Researcher: The target is the protein component of ribonuclease P from Stomatobaculum, possibly just one domain of it. The site spans helices, strands and loops, and the binder is an antibody Fv.

Target sequence: MRRFPSIKDNCEFRQIYESGGTRADRNLVLYLCFRPAGDSRIGISASKKIGNSVVRHRVTRVLREIFRLHRHAFTSPCDLIFVVRKDGAKQDYRTLEASFLKLCRAQGILEEARC

Starting design: VH: EVQLVQSGAEVKKPGESLKISCKGSGYNIDDASIGWVRQMPGKGLEWMGMIYPSSSKTYYSEKFKVQVTISADKSISTAYLQWSSLKASDTAMYYCARSEPDELWALDYWGQGTLVTVSS VL: DIVMTQTPLSLSVTPGQPASISCRSSQSDPDNNGAYFLHWYLQKPGQSPQLLIYELSDRASGVPDRFSGSGSGTDFTLKISRVEAEDVGVYYCMQSVERPFTFGQGTKVEIK

Structure prediction before any mutation:
């Protein structure tokens, strides 16, 4: 499975938090900055307030997988930070995927869902 | 335990300069921002601005951006609020408070406040 | 700037009775995105403000469950199911949707 870019530097995280467009639901918060070029990148913030290390690693892994499956549908390259809220840490894959996609569409990097 | 300890009360005359401090402990200063909040006597809370000590990036409320300077020294985990020329209307209680993006910038810990009295 | 308007500005409550404080945002929010950027603070007499409710409805550590926050769109409410003597003080809502962050005017809660 191919690796994809992730945001790892604390300095890059802070710049996105400071300048990014923001959308939220009960599960997740999305901070987003557009990039001039290159691949989209994901960062995930799952603080100790949402659960123990098992809970945090699980939700991080789920969100990274959702990004991996959907990043090629993004209409523009961007840096995304997802902050996991307490309720989000409890949710299954499908629920987190729905929140992920909803917040991305609200930021204008995905087209509206098709039915 | 997270603590924000502010410098002591100040009594000043109009035209004097002043720099007050807010020292944080019990958390990683690189993870948080420090905001400044004014409370004039008998009045409500006013958000003045904030700083990320790690980057020195600052944001100001329009009302305050030419009246004060917000700065930080991350090496000693301290944020500052500074006036170059105080006015009597600057008489107020000044609070520092911490926030993080993980809590959507809620001001989760507050300093004890610094009373600034400017009398002519 | 986003203006936060609290009502009432003063509230006198018999101990054990409920209280309700309203906070309205001047920002249009058709997608209900900004609701989670709404926080409540309590300033007891002679004290610094303290975080009471964050992210619309989450109680801060040590806050009793008689406090609850709710709302959507531009309208938000803090409820105290049974007011106790220790609940006196001034309550503020604050939005963190965008900088500058802004507080409501405050609601003074007193015991009758």
């Amino acid at each position: 499975m191919r690796r994809f870019p992730s945001i790892k530097d604390n300095c890059e995280f802070r710049q996105i938090y400071e300048s990014g467009g923001t959308r939220a639901d009960r599960n997740l918060v999305l901070y987003l900055c557009f990039r001039p070029a290159g691949d989209s990148r994901i960062g995930i913030s799952a603080s100790k307030k949402i659960g123990n290390s098992v809970v945090r690693h699980r939700v991080t892994r789920v969100l990274r997988e959702i990004f991996r499956l959907h990043r090629h549908a993004f209409t523009s390259p961007c840096d995304l930070i997802f902050v996991v809220r307490k309720d989000g840490a409890k949710q299954d894959y499908r629920t987190l995927e729905a929140s992920f996609l909803k917040l991305c569409r609200a930021q204008g990097i995905l087209e509206e869902a098709r039915c | 335990e997270v603590q924000l300890v502010q410098s002591g009360a100040e009594v000043k005359k109009p035209g004097e300069s002043l720099k007050i401090s807010c020292k944080g402990s019990g958390y990683n200063i690189d993870d948080a921002s420090i905001g400044w909040v004014r409370q004039m006597p008998g009045k409500g809370l006013e958000w003045m601005g904030m700083i990320y000590p790690s980057s020195s990036k600052t944001y100001y409320s329009e009302k305050f951006k030419v009246q004060v300077t917000i700065s930080a020294d991350k090496s000693i985990s301290t944020a500052y609020l500074q006036w170059s020329s105080l006015k009597a209307s600057d008489t107020a209680m000044y609070y520092c408070a911490r926030s993080e993006p993980d809590e959507l910038w809620a001001l989760d810990y507050w300093g004890q406040g610094t009373l600034v009295t400017v009398s002519s | 700037d986003i203006v936060m308007t609290q009502t009432p500005l003063s509230l006198s409550v018999t101990p054990g009775q409920p209280a309700s404080i309203s906070c309205r945002s001047s920002q249009s929010d058709p997608d209900n995105n900004g609701a989670y950027f709404l926080h409540w603070y309590l300033q007891k007499p002679g004290q610094s403000p303290q975080l009471l409710i964050y992210e619309l409805s989450d109680r801060a550590s040590g806050v009793p469950d008689r406090f609850s926050g709710s709302g959507s769109g531009t309208d938000f409410t803090l409820k105290i199911s049974r007011v106790e003597a220790e609940d006196v003080g001034v309550y503020y809502c604050m939005q963190s949707v965008e900088r500058p962050f802004t507080f409501g005017q405050g609601t003074k809660v007193e015991i009758k």

Modeller: The structures and binding outcomes are all predictions, with no affinity measurements behind them. Numbering runs sequentially along each chain, rather than following an antibody scheme.

Researcher: What happens with heavy D102Y and W105Y, both in CDR-H3?

Modeller: Predicted binding is about the same, so the starting design remains the current lead. Heavy Asp102 hydrogen-bonds to target Ser45 and rests against Val83, whereas tyrosine only grazes them. Heavy Trp105 lies against target Tyr17 and hydrogen-bonds to Tyr31. Its replacement bonds to the target Tyr17 backbone instead, which may partly compensate.

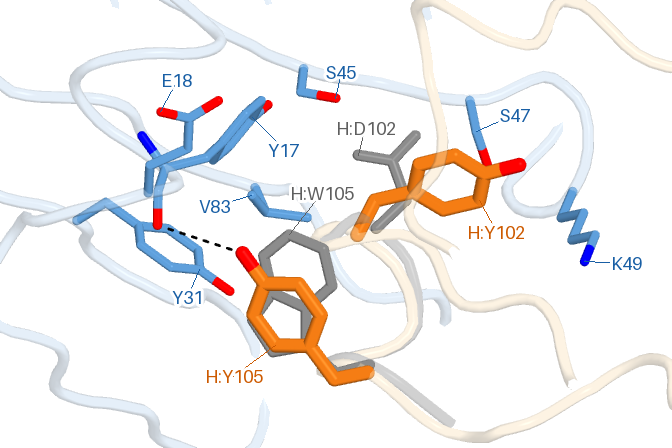
Heavy D102Y and W105Y near target Tyr17, Tyr31, Ser45 and Val83, with old side chains gray, new ones orange and target residues blue. Dashes in these pictures mark polar contacts in a single prediction; a bond that most other predictions lack is treated as absent in the text.

Researcher: And heavy S55K in CDR-H2 with light D31E in CDR-L1?

Modeller: This mutant is expected to hurt binding and is dropped. Heavy Ser55 hydrogen-bonds to target Glu18. Lysine forms no salt bridge in exchange and merely brushes target Cys11, Arg14 and Gln15, so it may be too long here. Light position 31 makes no lasting contact either way.

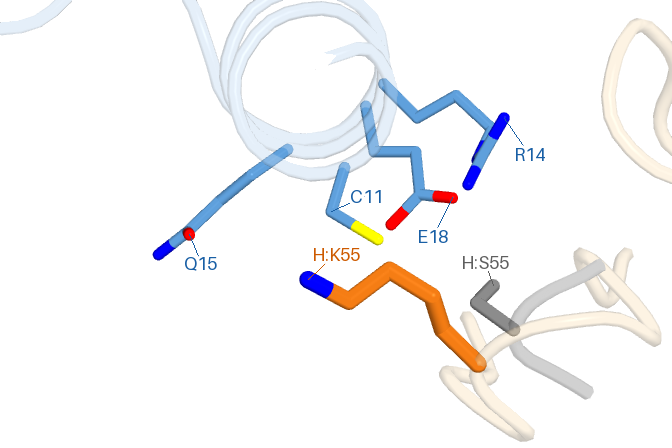
Heavy S55K with target Cys11, Arg14, Gln15 and Glu18.

Researcher: What about heavy Y52H in CDR-H2 with light Y36Q in CDR-L1?

Modeller: It is less likely to bind, by the model, and the current lead stays. Heavy Tyr52 sits against target Glu18, while light Tyr36 covers target Ala24, Asp25, Arg26 and Arg85. Smaller side chains may give up that packing, but the mutant cannot be placed reliably, so its contacts are unknown.

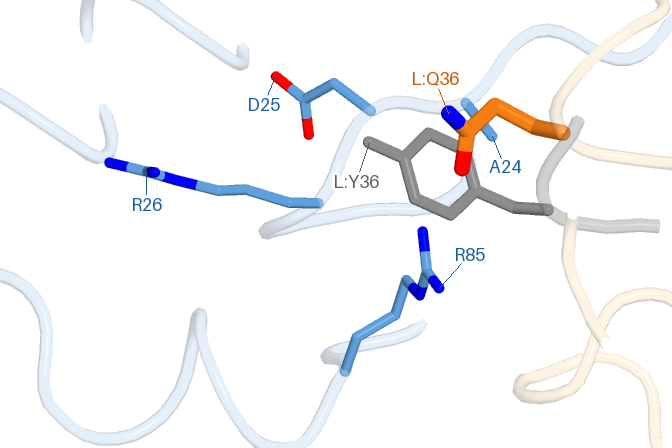
Light Y36Q with target Ala24, Asp25, Arg26 and Arg85.

Researcher: How does heavy D108T in CDR-H3 fare with light N33H in CDR-L1?

Modeller: Expected binding hardly moves, and neither swap is kept. Heavy Asp108 has only a glancing contact with target Lys49 to lose. Light Asn33 hydrogen-bonds to the target Thr22 backbone and leans on Arg23. Histidine loses the bond but adds packing against target Lys102 and Ala106, perhaps an even trade.

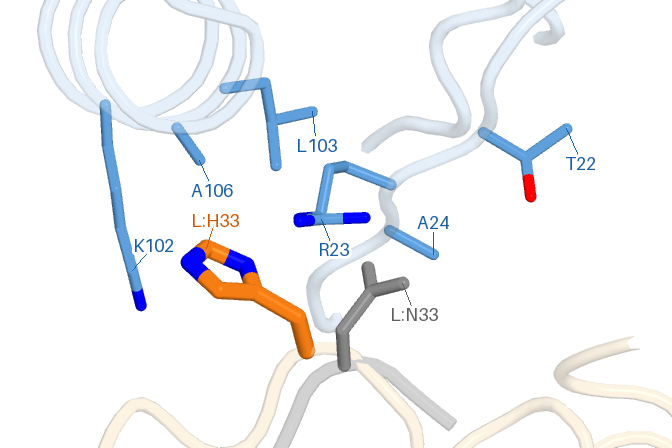
Light N33H with target Thr22, Arg23, Lys102 and Ala106.

Researcher: And heavy E103G in CDR-H3 with light N33Q?

Modeller: The model sees little difference, so the current lead stands. Glycine removes heavy Glu103's salt bridge to target Lys49. Light Gln33 still meets target Arg23 but loses the bond to Thr22. Neither lost interaction seems essential.

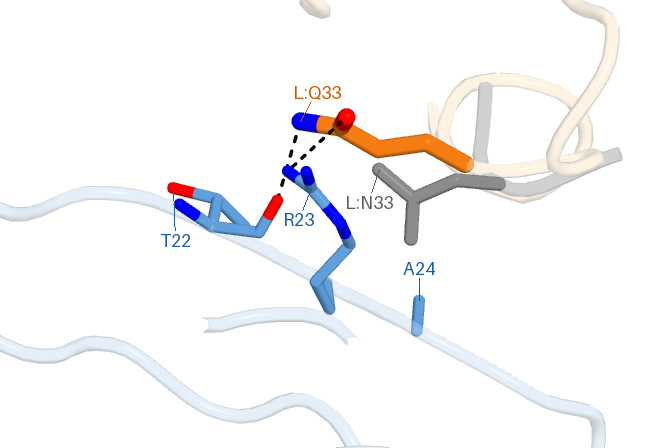
Light N33Q with target Thr22, Arg23 and Ala24.

Researcher: What comes of heavy L104E in CDR-H3 with light D31R and N33D?

Modeller: They are predicted to impair binding severely and are discarded. Heavy Leu104 rests on target Val29, and putting a charge against that hydrophobic side chain could be costly. The light swaps also change charge at or near the contact with target Thr22 and Arg23. With no dependable binding geometry for the mutant, the blame cannot be divided.

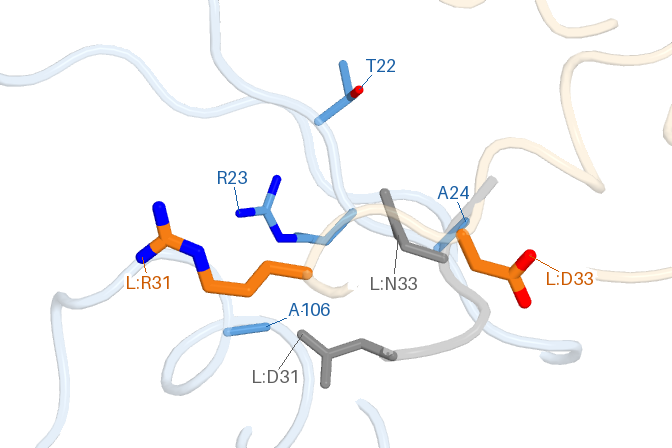
Light N33D and D31R with target Thr22, Arg23, Ala24 and Ala106.

Researcher: What about heavy P101W and L104F, both in CDR-H3?

Modeller: That mutant is far less likely to bind, by the model, and is set aside. Heavy Pro101 fits against target Tyr17 and Tyr31, while heavy Leu104 meets target Val29. Adding both bulky rings may crowd this surface, though the mutant's placement is too uncertain to show it.

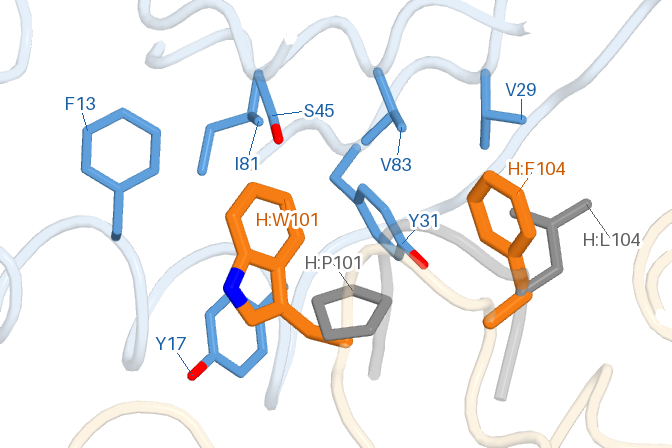
Heavy P101W and L104F with target Tyr17, Val29, Tyr31 and Val83.

Researcher: And heavy P101Y and E103L with light N33F?

Modeller: These are expected to help, and the mutant becomes the current lead. Heavy Tyr101 keeps the backbone hydrogen bond to target Tyr31, lies against Arg14, Tyr17 and Glu18, and bonds to Glu18. Light Phe33 gives up the bond to target Thr22 but spreads across Arg23, Lys102, Leu103 and Ala106. Heavy Leu103 loses the salt bridge to target Lys49, while heavy Asp31 gains one to target Arg14. Broader aromatic packing may explain the gain, but no swap is isolated.

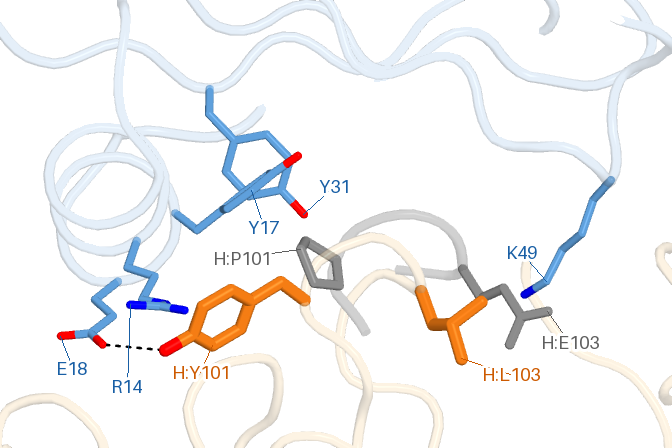
Heavy P101Y and E103L with target Arg14, Tyr17, Glu18, Tyr31 and Lys49.

Researcher: How about heavy D30L in CDR-H1 with light G34R in CDR-L1?

Modeller: The pair is predicted to improve binding, and both join the current lead. Heavy Leu30, like the aspartate, lies against target Arg14 and bonds to it through the backbone. Light Arg34 puts a like charge near target Arg23, where glycine makes no contact. Neither explains the gain directly. It may come from elsewhere: heavy Tyr101 shifts from target Arg14 and Glu18 toward Tyr31 and Ser45, and heavy Tyr59 bonds to the target Glu18 backbone.

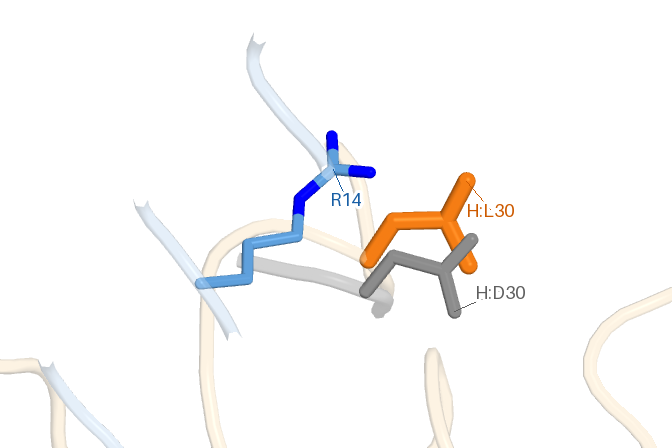
Heavy D30L with target Arg14.

Researcher: What do heavy L30Y, light Y36H and, in CDR-L3, light V97Y do?

Modeller: They are expected to hurt a great deal, so none is kept. Heavy Tyr30 retains the contacts with target Arg14. Light His36 keeps its packing and adds a hydrogen bond to target Arg85. Light Tyr97 bonds to target Arg23, where valine only skims Thr22. These local contacts do not explain the drop. It may reflect disturbance of CDR-H3, where heavy Tyr101 loses its packing on target Tyr31 and bond to Ser45, and heavy Asp102 loses its backbone bond to target Lys49.

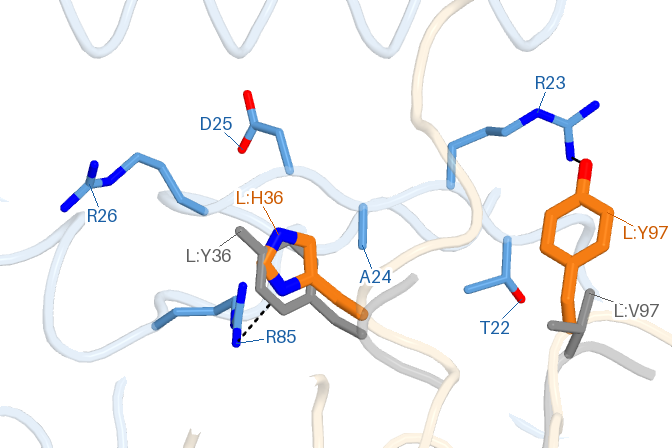
Light Y36H and V97Y with target Thr22, Arg23, Asp25, Arg26 and Arg85.

Researcher: And heavy Y101R with L104F?

Modeller: Binding becomes much less likely, by the model, and the current lead is unchanged. Heavy Arg101 still reaches target Tyr17, Tyr31 and Ser45, but loses the packing against Val83 and the backbone bond to Tyr31. Heavy Phe104 keeps target Val29 and adds Arg85. Both mutants carrying L104F fare badly, which casts suspicion on the larger ring, although it never appears alone.

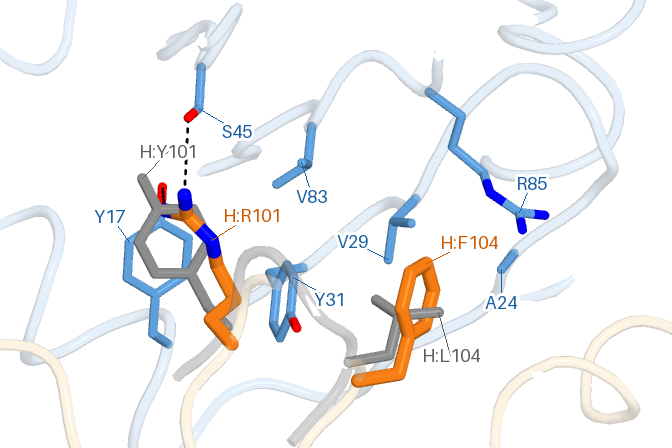
Heavy Y101R and L104F with target Tyr17, Val29, Tyr31, Ser45, Val83 and Arg85.

Researcher: What about heavy D31K in CDR-H1 and Y59H in CDR-H2?

Modeller: These swaps are predicted to impair binding and are left behind. Heavy Lys31 loses aspartate's salt bridge to target Arg14, as a charge reversal would suggest. Heavy His59 loses tyrosine's hydrogen bond to the target Glu18 backbone, probably for lack of reach. Either loss could matter.

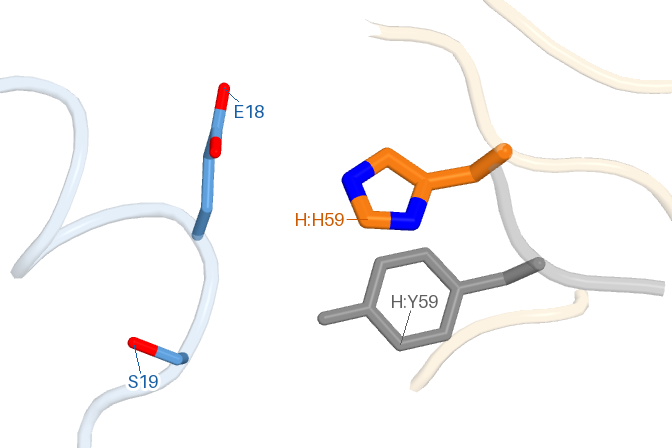
Heavy Y59H with target Glu18 and Ser19.

Researcher: How does heavy E100H in CDR-H3 do with light N32G in CDR-L1?

Modeller: This mutant is more likely to bind, by the model, and takes over as the current lead. Heavy position 100 has no stable target contact before or after, and light Gly32 loses only a faint touch on target Ala24. Nearby, heavy Trp105 gains packing against target Tyr31, and light Tyr36 against target Ala24. The effect is presumably indirect, through how the loops settle.

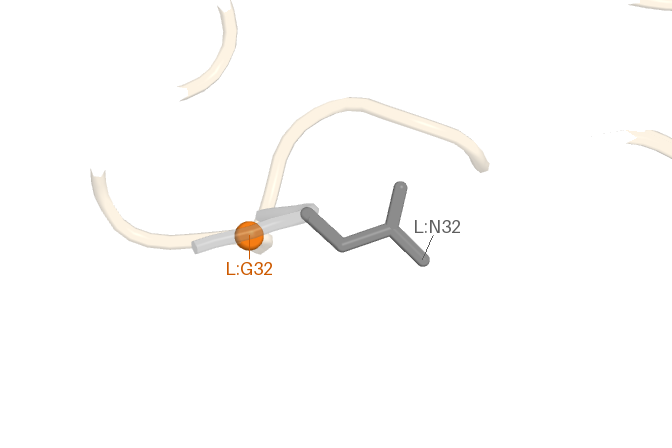
Light N32G, with no target residue close enough to be drawn.

Researcher: And heavy L30Q with W105M?

Modeller: Together they are predicted to impair binding sharply, and both are rejected. Heavy Gln30 keeps the backbone bond to target Arg14 but no longer packs against it. Heavy Met105 loses tryptophan's whole grip on target Tyr17 and Tyr31. Since the mutant with tyrosine there holds level, an aromatic ring able to hydrogen-bond may be what counts.

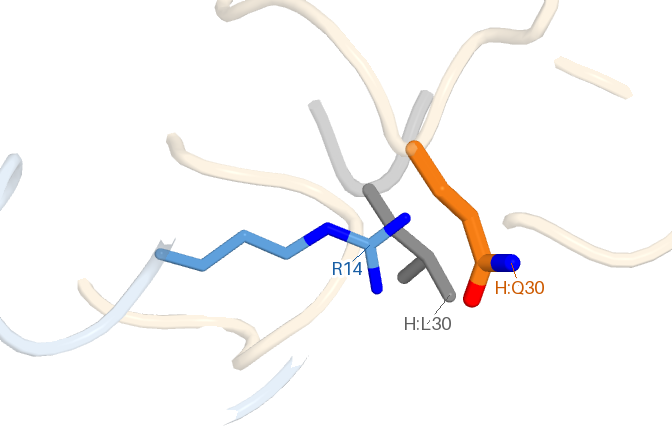
Heavy L30Q with target Arg14.

Researcher: What if light G32N, F33N and R34G restore the starting CDR-L1?

Modeller: Predicted binding stays about level, and the current lead is retained. Light Phe33 contacts target Arg23, Asp25, Lys102, Leu103 and Ala106, with a backbone bond to Ala24, whereas asparagine keeps only Arg23. Light Asn32 and Gly34 make no lasting contact. Removing the positive charge beside target Arg23 may offset the loss, or that packing may matter less than it appears to.

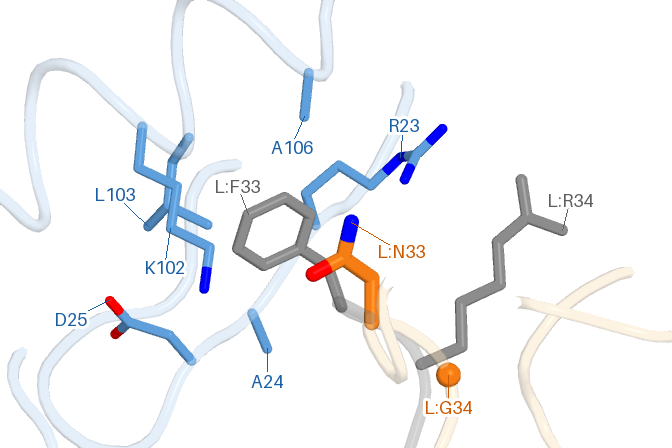
Light F33N and R34G with target Arg23, Ala24, Asp25, Lys102, Leu103 and Ala106.

Researcher: What about light R34I with Y36T?

Modeller: The pair is expected to hurt badly and is not adopted. Light Ile34 removes the like charge near target Arg23 but makes no contact itself. Light Thr36 meets target Ala24 and hydrogen-bonds to Arg85, yet loses Asp25 and Arg26. The backbone bond from light Phe33 to target Ala24 also goes. Threonine seems too small to replace the ring.

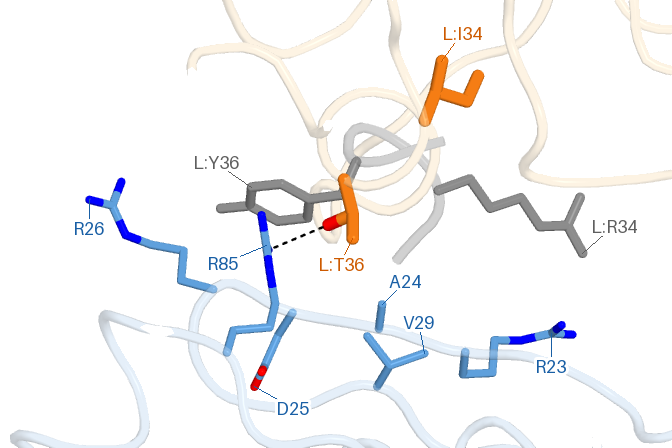
Light Y36T and R34I with target Arg23, Ala24, Asp25, Arg26 and Arg85.

Researcher: And light D31E with Y36T?

Modeller: By the model, this too is far less likely to bind, so the current lead holds. Light Glu31 loses only a marginal contact with target Ala106. Light Thr36 now rests on target Arg85 alone, and heavy Trp105 loses its packing against target Tyr31. A large drop with different partner swaps points to Y36T as the likely cause.

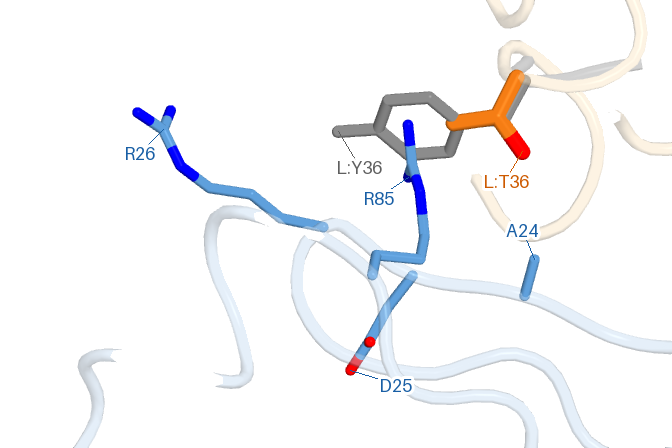
Light Y36T with target Ala24, Asp25, Arg26 and Arg85.

Researcher: Which design comes out best overall?

Modeller: The current lead, carrying heavy D30L, E100H, P101Y and E103L with light N32G, N33F and G34R. It is predicted to be far more likely to bind than the starting design, and its interface is modelled with confidence.

Final design: VH: EVQLVQSGAEVKKPGESLKISCKGSGYNILDASIGWVRQMPGKGLEWMGMIYPSSSKTYYSEKFKVQVTISADKSISTAYLQWSSLKASDTAMYYCARSHYDLLWALDYWGQGTLVTVSS VL: DIVMTQTPLSLSVTPGQPASISCRSSQSDPDGFRAYFLHWYLQKPGQSPQLLIYELSDRASGVPDRFSGSGSGTDFTLKISRVEAEDVGVYYCMQSVERPFTFGQGTKVEIK

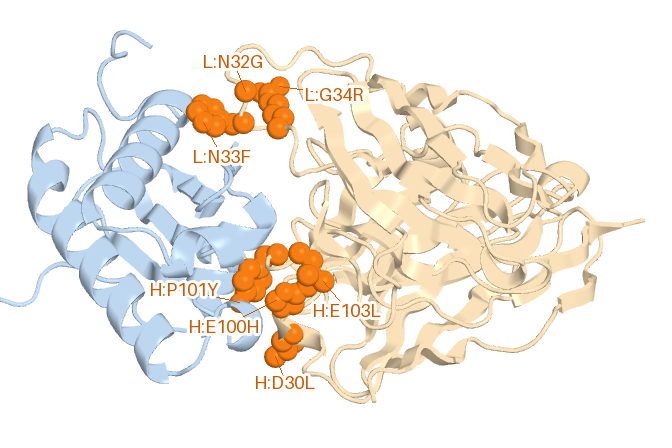
The whole final complex, with the target pale blue, the binder pale orange and side chains that differ from the start as orange spheres.

Researcher: So what does this target want from a binder?

Modeller: The predictions favor aromatic packing bordered by polar contacts. Heavy Tyr101 and Trp105 cover target Tyr17 and Tyr31, and heavy Leu104 gives target Val29 a moderately sized hydrophobic partner. Light Tyr36 spans target Ala24 to Arg26 and Arg85. Light Phe33 extends the interface, although it can be reverted along with its neighbours at little predicted cost.

Around that core, the predictions favor acids facing the target's basic residues: heavy Asp31 with target Arg14, heavy Asp102 with target Lys49, and light Glu55 with target Arg85. Target Glu18 takes hydrogen bonds from heavy Ser54, Ser55 and Tyr59, and packing from heavy Tyr52. Loop positions without direct contact, such as heavy 100 and light 32, may help position the rest.

They disfavor replacing light Tyr36 with smaller residues. On the heavy chain, they disfavor lysine at 31 or 55, tryptophan or arginine at 101, glutamate or phenylalanine at 104, and methionine at 105. Each of those swaps comes with others, so the individual warnings remain inferences, best supported for light Tyr36.